A nanobody interface on 8-oxoguanine DNA glycosylase/AP lyase

The surface covered by the nanobody was a patch of helices and loops on the DNA repair enzyme 8-oxoguanine DNA glycosylase/AP lyase, where hydrophobic side chains lay among charged and polar ones. All structures were computer models, and the effects on binding were predicted from them rather than measured.

Target sequence: MKKIEDLLKLYEDKKEEIKERLLEFKKMINESNEIIFAELAFCLCTPQTKATTAWEAIKKLMNNGLLYRGSEEEIIPFLKGVRFEKNKAKYIVEARKKFTVDGKIQIKEFLLSFIDPLELREWLVKNVKGIGMKEAGHFIRNMGLSNNQLAILDVHILKNLKEFGIIEKIPKSLTKKEYLKIEDRMREFSKKIGIPLDELDLLLWSKETGFIFK

Starting nanobody, numbered sequentially along the chain: EVQLVESGGGVVQPGGSLRLSCAASGFTSDIVVMYWYRQAAGIERELIASIYRNGNILYVDSVKGRFTISRDNSENTMYLQMNSLRAEDTGLYYCTARKRLTVGGLLYLSPLYWGQGTLVTVSS

A model of the two together, with the target as the first chain:
Amino acid sequence: MKKIEDLLKLYEDKKEEIKERLLEFKKMINESNEIIFAELAFCLCTPQTKATTAWEAIKKLMNNGLLYRGSEEEIIPFLKGVRFEKNKAKYIVEARKKFTVDGKIQIKEFLLSFIDPLELREWLVKNVKGIGMKEAGHFIRNMGLSNNQLAILDVHILKNLKEFGIIEKIPKSLTKKEYLKIEDRMREFSKKIGIPLDELDLLLWSKETGFIFK
Amino acid sequence: EVQLVESGGGVVQPGGSLRLSCAASGFTSDIVVMYWYRQAAGIERELIASIYRNGNILYVDSVKGRFTISRDNSENTMYLQMNSLRAEDTGLYYCTARKRLTVGGLLYLSPLYWGQGTLVTVSS
């Protein structure tokens, strides 16, 4: 199919940059627990909020220490511009408590205790308030733990899946059951065209945005 | 409830090699990570290597390429192969472990279990 041929040509053009980005993600688990927790907090802030706005807010909270020690009330002013900032401050503080062992954030140890990325995603969705299937998958991929098993079904990915005929329509919201079905179809497409799922995600994102960053 | 016993420490010249062992006993089925820590005289214990149940292995920069952590799945034994030893590697080496526990559907991590340590001396 001509669309698939064009996608494969784009892959050849971009694949080295994509592989370099995935190697950067795989190195994230070597970072401190503080940096890794900041990545989770970022993912908590992205729903209905521009990624750049969310990241700038998290950077400020990292730099002043409030991400790690601040109350909800102390965090809220630094989330101005982040949609639903009161709830997201609460979710950050609750997540910080869940990952704290012996007075220290031990998020790395929790993440690495899972063998199966699908189980880790399910656990995050159930146990971290404010995180859905997409946000959990995004976080796991950014930690280099997705192992080509997870789809991150954002609006750009769903648009491409429709264009390639993998789904018939773009749903306004996804149930967990629908998410898993679309993920299975994307996984089969990945196998069919010979592009690993984590690479396919970044490729389709770059086709829509011109950037490898996600 | 988990006991950790290190062995294999000793005196070695710079550039030499040693292999440390850590035998885990007791209720070991829920151990999800084992670590090697070391402590030089007058400073705090430092994490140097980690081996996780999911297969991930992490090293600090000062030992990367020289030390290899491994595990014998059939014997509940962790190893640290130390090559190209330097004077600054001298210290007490501790085996540690952490369990993942489920109580009432909630997951949490145990405090660290500690061995008593094995002494490594690298002397010129």

At the start, the binder's Tyr35 in CDR1 and Tyr52 in CDR2 were hydrogen bonded to target Glu109, and CDR2 also covered target Lys108, Leu112 and Ile115. From CDR3, Leu107 rested against target Phe114 and Trp123, and Leu109 against target Val101, Glu109 and Phe110. Each mutant was made from the current lead, initially this design.

Carrying Tyr52Phe, the nanobody was predicted to bind more weakly than the current lead. This CDR2 tyrosine had lain against target Glu109 and Leu112. Phenylalanine kept the ring but lacked the hydroxyl that bonded to the glutamate. The hydroxyl may therefore have mattered in this background, although the mutant could not be placed reliably on the target.

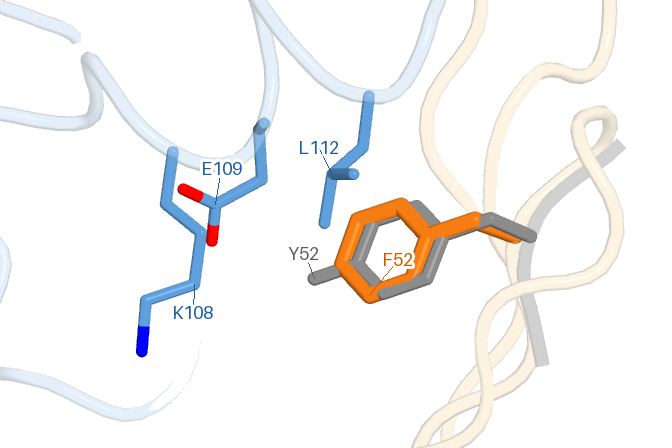
Tyr52Phe beside target Lys108, Glu109 and Leu112, with the old side chain gray, the new one orange and target residues blue. Here and below, any dashes link polar atoms that lie close in one sampled model; some don't hold up in repeat predictions, and the text doesn't count them.

After Arg100Trp + Leu107Ile, the binder showed a loss in computed affinity. In CDR3, Arg100 had hydrogen bonded to the backbone of target Ser113, while Leu107 met Phe114 and Trp123. No dependable model of the complex emerged, and either the bulky indole or the altered branching of isoleucine could have been responsible.

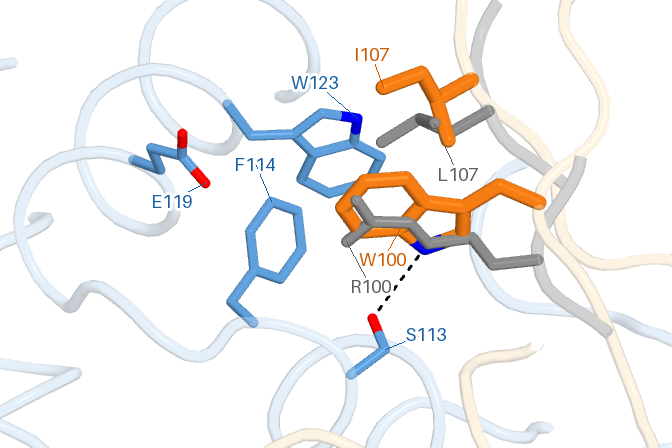
Arg100Trp + Leu107Ile with target Ser113, Phe114, Glu119 and Trp123.

With Tyr35Thr + Tyr52Ala, binding was expected to decrease. Both binder tyrosines had leaned on target Glu109 and hydrogen bonded to it. The much shorter threonine and alanine probably could not span that distance, though their positions remained uncertain.

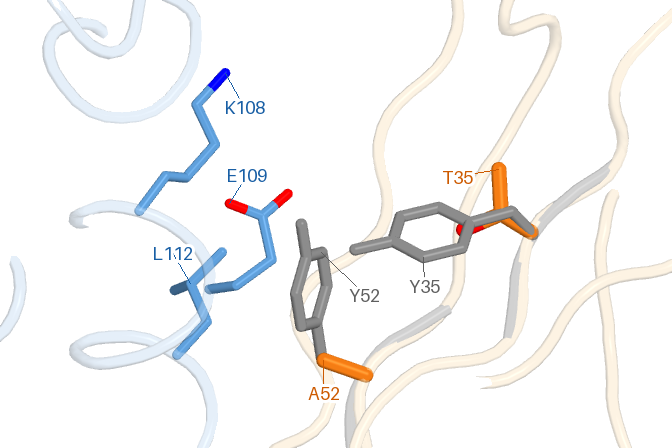
Tyr35Thr + Tyr52Ala, overlaid on the earlier pose, with target Lys108, Glu109 and Leu112.

The CDR2 mutant Tyr52Asn + Arg53His was predicted to be a weaker binder than the current lead. It gave up the ring that met target Glu109 and Leu112, along with the long side chain that reached Ile115. Lost packing was a plausible cause, but the modelling settled on no clear arrangement. The starting design remained the current lead.

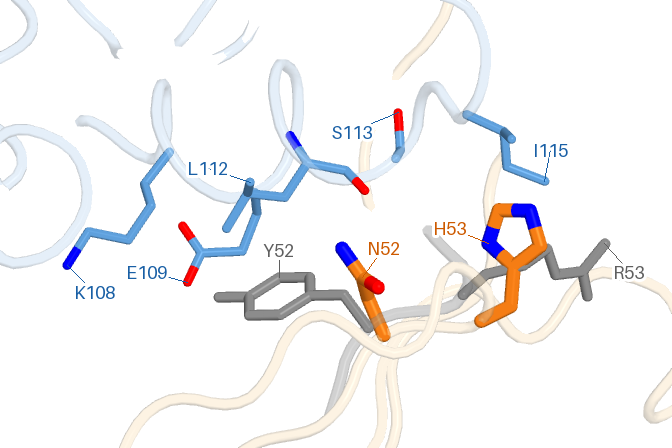
Tyr52Asn + Arg53His, overlaid on the earlier pose, with target Glu109, Leu112 and Ile115.

Leu106Asn + Tyr108Arg brought a gain in predicted affinity and became the current lead. In CDR3, Leu106 had lacked a steady partner, whereas asparagine grazed target Lys98 and Asn127. Arg108, like the tyrosine before it, only brushed target Phe110. Elsewhere, binder Arg98 gained a salt bridge to target Glu109, and Tyr52 lost its hydrogen bond to that residue. The faint local contacts did not explain the gain, which may have been indirect.

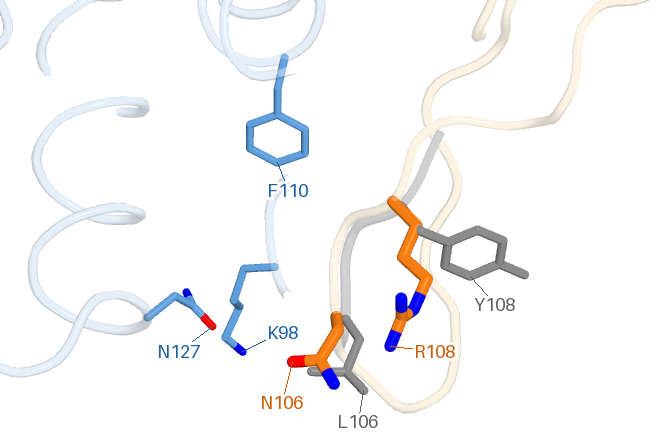
Leu106Asn + Tyr108Arg with target Lys98, Phe110 and Asn127.

Once Arg100Thr + Leu109Tyr was introduced, binding was expected to fall sharply. In the current lead, Arg100 bonded to the backbone of target Ser113, lay against Phe114 and formed a salt bridge with Glu119. Threonine offered neither that reach nor that charge, and tyrosine may have been too large for the leucine's place among target Val101, Glu109 and Phe110. The mutant's own contacts could not be established.

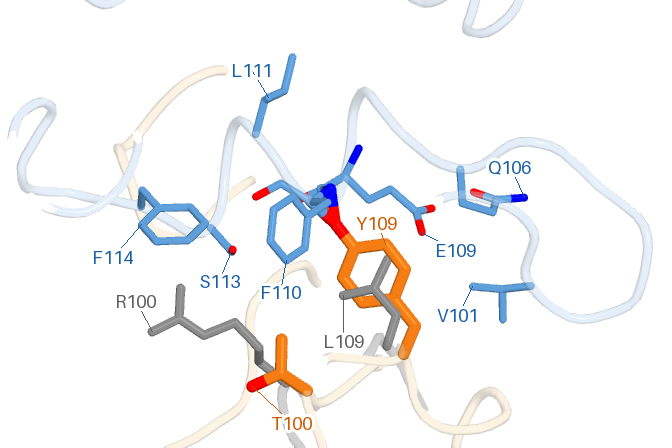
Arg100Thr + Leu109Tyr with target Val101, Glu109, Phe110, Ser113 and Phe114.

Carrying Arg98Gln + Ser110Gly, the nanobody was predicted to bind more strongly, and both CDR3 replacements were kept. Arg98 had formed salt bridges with target Asp102 and Glu109, while the neutral glutamine hydrogen bonded to target Gln106. Binder position 110 stayed in marginal contact with target Val101, and Tyr35 lost its hydrogen bond to Glu109. The amide pairing, the backbone freedom of glycine, or both may have outweighed the lost charge pairs.

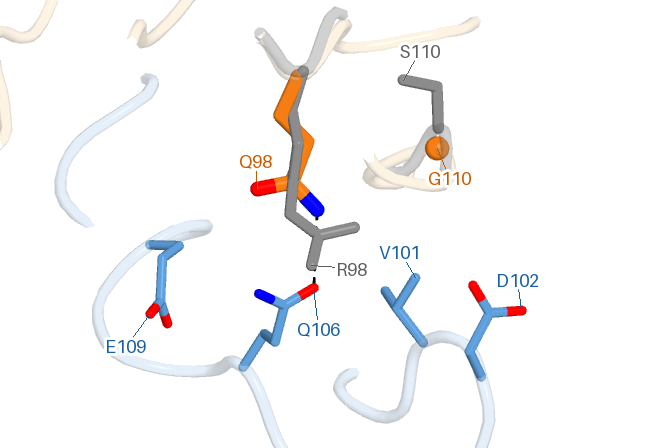
Arg98Gln + Ser110Gly with target Val101, Asp102, Gln106 and Glu109.

After Asn106Leu + Gly110Ser, computed affinity dropped far below that of the current lead. Both replacements restored starting residues, and the mutant had no well-defined placement. Asn106 had only skimmed target Asn127, and Gly110 target Val101, so the contacts did not account for so large a loss.

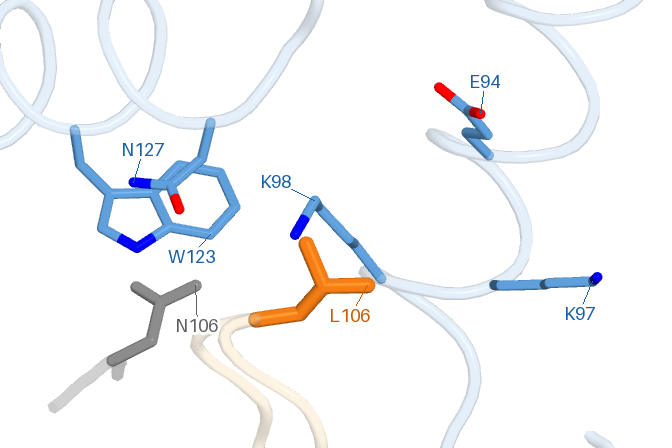
Asn106Leu, overlaid on the earlier pose, with target Lys97, Lys98, Trp123 and Asn127.

With Asn106Gly + Gly110Ser, binding was also expected to decrease greatly, and the geometry was again unresolved. Glycine removed the side chain that had approached target Asn127. Since this mutant and the previous one shared Ser110, CDR3 may have depended on glycine there for its shape, but neither isolated that replacement.

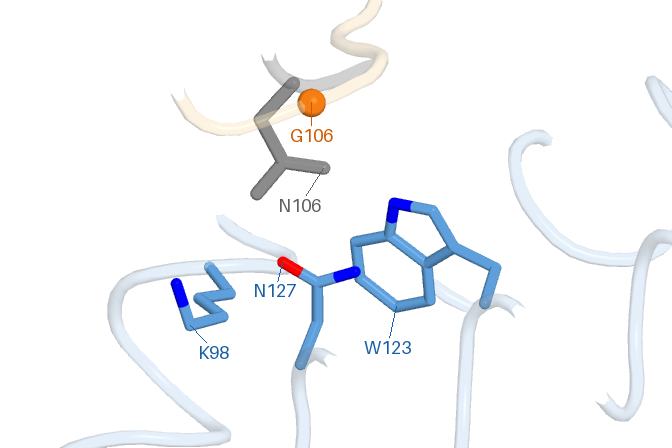
Asn106Gly with target Lys98, Trp123 and Asn127.

The Arg53Val + Leu58Met mutant was modelled as a stronger binder and became the current lead. In CDR2, Val53 kept the arginine's contact with target Ile115 and added Ser113. Leu58 had by then rested on target Ile29, and methionine reached both Ile29 and Lys108. A compact valine and a long, flexible methionine may together have fitted this surface better, even though binder Asn54 lost its contact with Ile115 and its hydrogen bond to the Leu112 backbone.

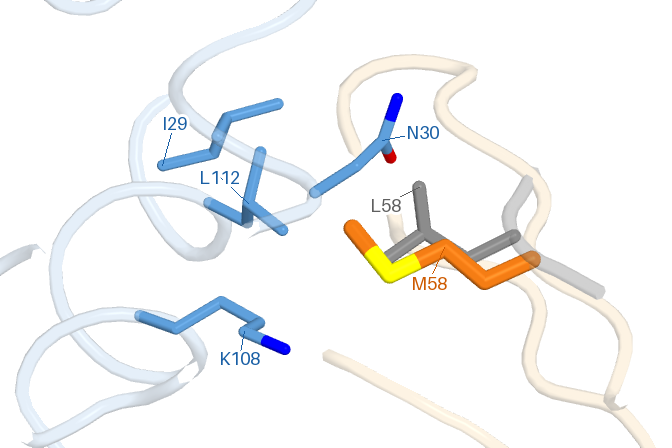
Leu58Met with target Ile29, Asn30, Lys108 and Leu112.

Tyr52Leu + Asn106His produced a large loss in predicted affinity. Leu52 still met target Glu109 and Leu112. Asn106 had come to hydrogen bond with target Trp123 and Asn127, and histidine retained only the bond to Asn127. Binder Val53 separated from target Ser113 and Ile115, and Met58 from Ile29, which suggested that CDR2 had shifted. New contacts, including hydrogen bonds from Tyr35 to target Gln106 and from Asn56 to target Asn30, apparently did not compensate.

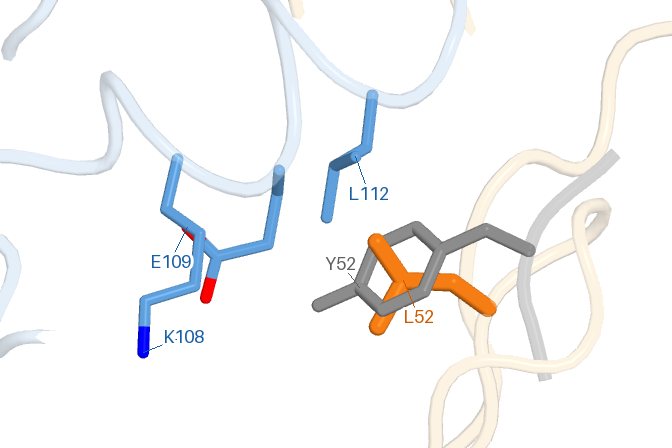
Tyr52Leu with target Lys108, Glu109 and Leu112.

Once Met58Leu + Gln98Arg was introduced, binding was expected to decline steeply. Leu58 touched target Ile29 but no longer Lys108. Arg98 gave up the hydrogen bond to target Gln106 without recovering its former salt bridges, so restoring a residue did not restore its interactions. Binder Arg100 also lost a hydrogen bond to target Ser113 and its contact with Phe114.

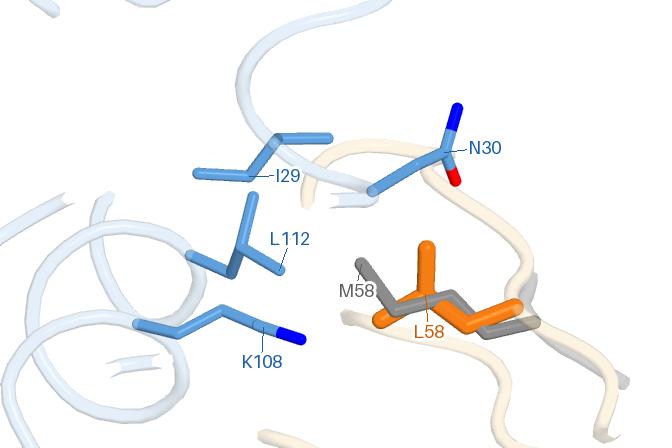
Met58Leu with target Ile29, Asn30, Lys108 and Leu112.

Carrying Gln98Lys + Arg108Tyr, the nanobody was predicted to be far weaker than the current lead. Lysine exchanged the bond to target Gln106 for packing and a salt bridge with Glu109, to which binder Tyr35 also bonded again. Tyr108 kept a glancing contact with target Phe110 but not Thr100, and Arg100 lost a hydrogen bond to target Ser113. Added polar contacts with Glu109 thus seemed a poor guide to the outcome.

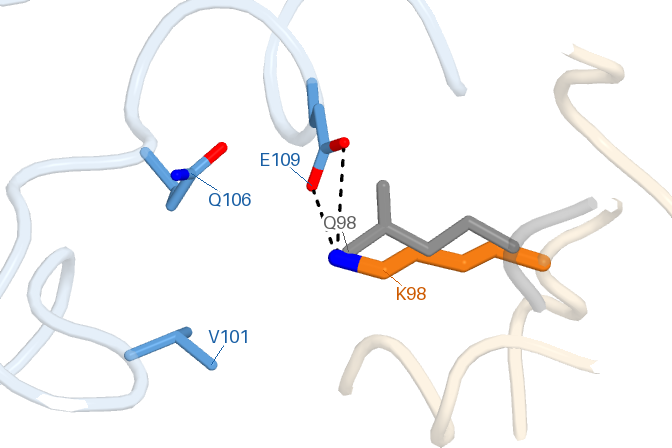
Gln98Lys with target Val101, Gln106 and Glu109.

After Val32Asp, the binder showed lower computed affinity. This CDR1 position lay against target Ser113 with either side chain, but aspartate brought a charge with no salt bridge to offset the likely cost of shedding water. Binder Arg100 lost its hydrogen bonds to Ser113 and its contact with Phe114. Hydrogen bonds appeared from the Leu107 backbone to target Trp123 and from Arg108 to the backbone of target Lys97, but did not rescue the mutant.

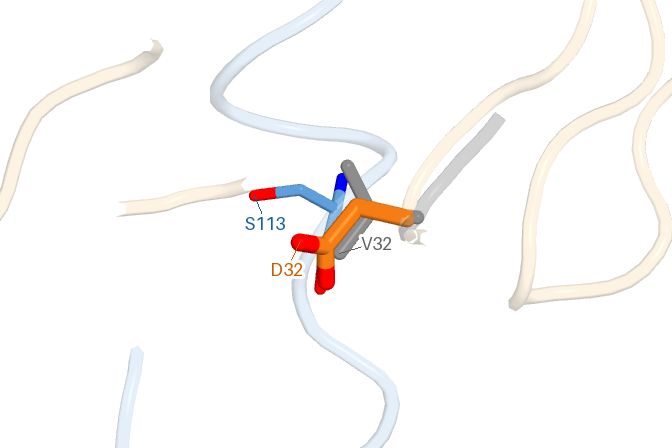
Val32Asp with target Ser113.

With Leu107Val + Leu109Val, binding was expected to decrease markedly. In the current lead, Leu107 sat against target Phe110, Phe114 and Trp123, and Leu109 against Gln106, Glu109 and Phe110. Valine is also hydrophobic but is a carbon shorter, and probably could not fill one or both sites. No trustworthy complex was obtained to check this.

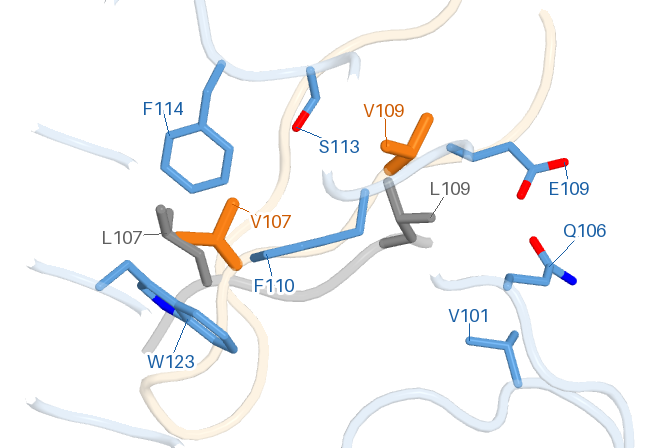
Leu107Val + Leu109Val with target Gln106, Glu109, Phe110, Phe114 and Trp123.

The Val53Arg + Asn106Arg mutant was predicted to bind much more weakly. Long, charged side chains replaced the valine that met target Ser113 and Ile115 and the asparagine that bonded to Trp123 and Asn127. Crowding, or repulsion between Arg106 and target Lys98, could have contributed, but the mutant's orientation was too uncertain to tell.

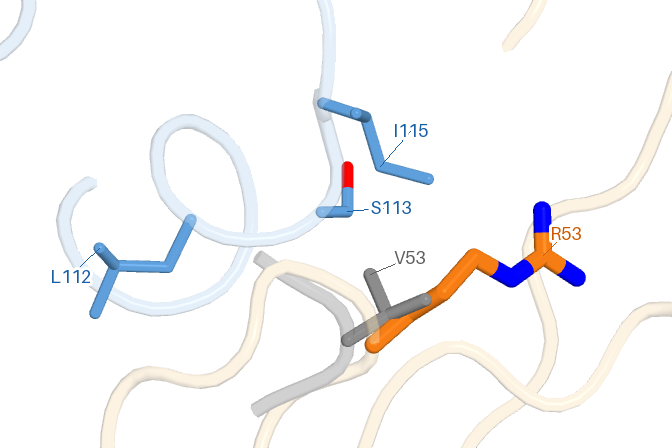
Val53Arg with target Leu112, Ser113 and Ile115.

After Asn106Val, the binder showed a gain in predicted affinity, and the replacement was kept. Valine traded the hydrogen bonds to target Trp123 and Asn127 for packing against Lys98 and Trp123. Next to it, the Leu107 backbone bonded to Trp123, and Arg108 to the backbone of target Lys97 and Lys98, although Arg100 lost its bonds to Ser113 and its contact with Phe114. Much the same rearrangement had accompanied Val32Asp, so the gain more likely came from the fit of a small branched side chain against the indole and the lysine's hydrocarbon stem.

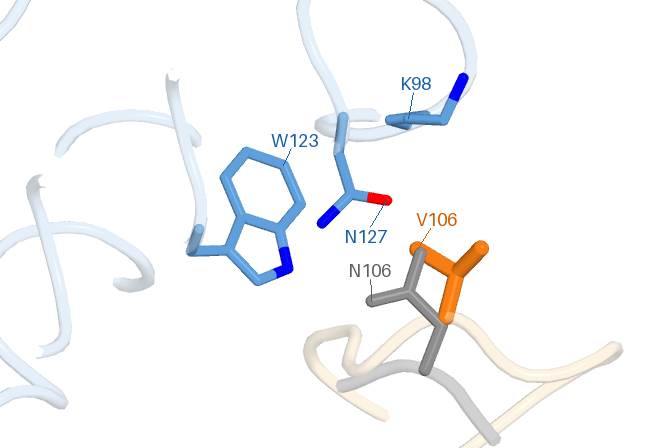
Asn106Val with target Lys98, Trp123 and Asn127.

This mutant was the best design overall, with a confidently modelled interface and predicted binding far better than at the start. It carried Arg53Val + Leu58Met + Arg98Gln + Leu106Val + Tyr108Arg + Ser110Gly.

Final nanobody: EVQLVESGGGVVQPGGSLRLSCAASGFTSDIVVMYWYRQAAGIERELIASIYVNGNIMYVDSVKGRFTISRDNSENTMYLQMNSLRAEDTGLYYCTAQKRLTVGGVLRLGPLYWGQGTLVTVSS

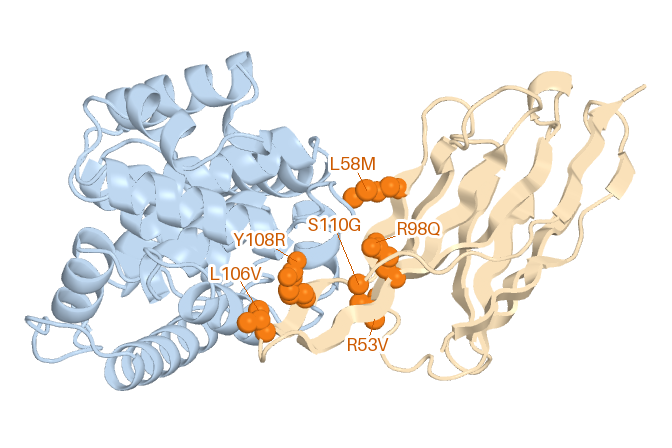
The whole final complex, with the target pale blue, the binder pale orange and side chains that differ from the start as orange spheres.

Taken together, the predictions favored closely fitted hydrophobic side chains supported by hydrogen bonds. In CDR3, these were valine at 106 against target Lys98 and Trp123, and leucines at 107 and 109 over Phe114 and Phe110. They were accompanied by a neutral glutamine at 98 facing target Gln106, arginine at 100 beside Ser113, arginine at 108 reaching the target backbone, and glycine at 110. In the other loops, the favored residues were valines at 32 and 53 near target Ser113, tyrosine at 52 over Glu109 and Leu112, and methionine at 58 against Lys108. Only the preferences at binder positions 32, 52 and 106 were tested by single replacements. The predictions disfavored aspartate at 32 and every mutant lacking Tyr52, as well as paired replacements that shortened the CDR3 leucines, removed Arg100, restored Ser110 or returned a positive charge to position 98.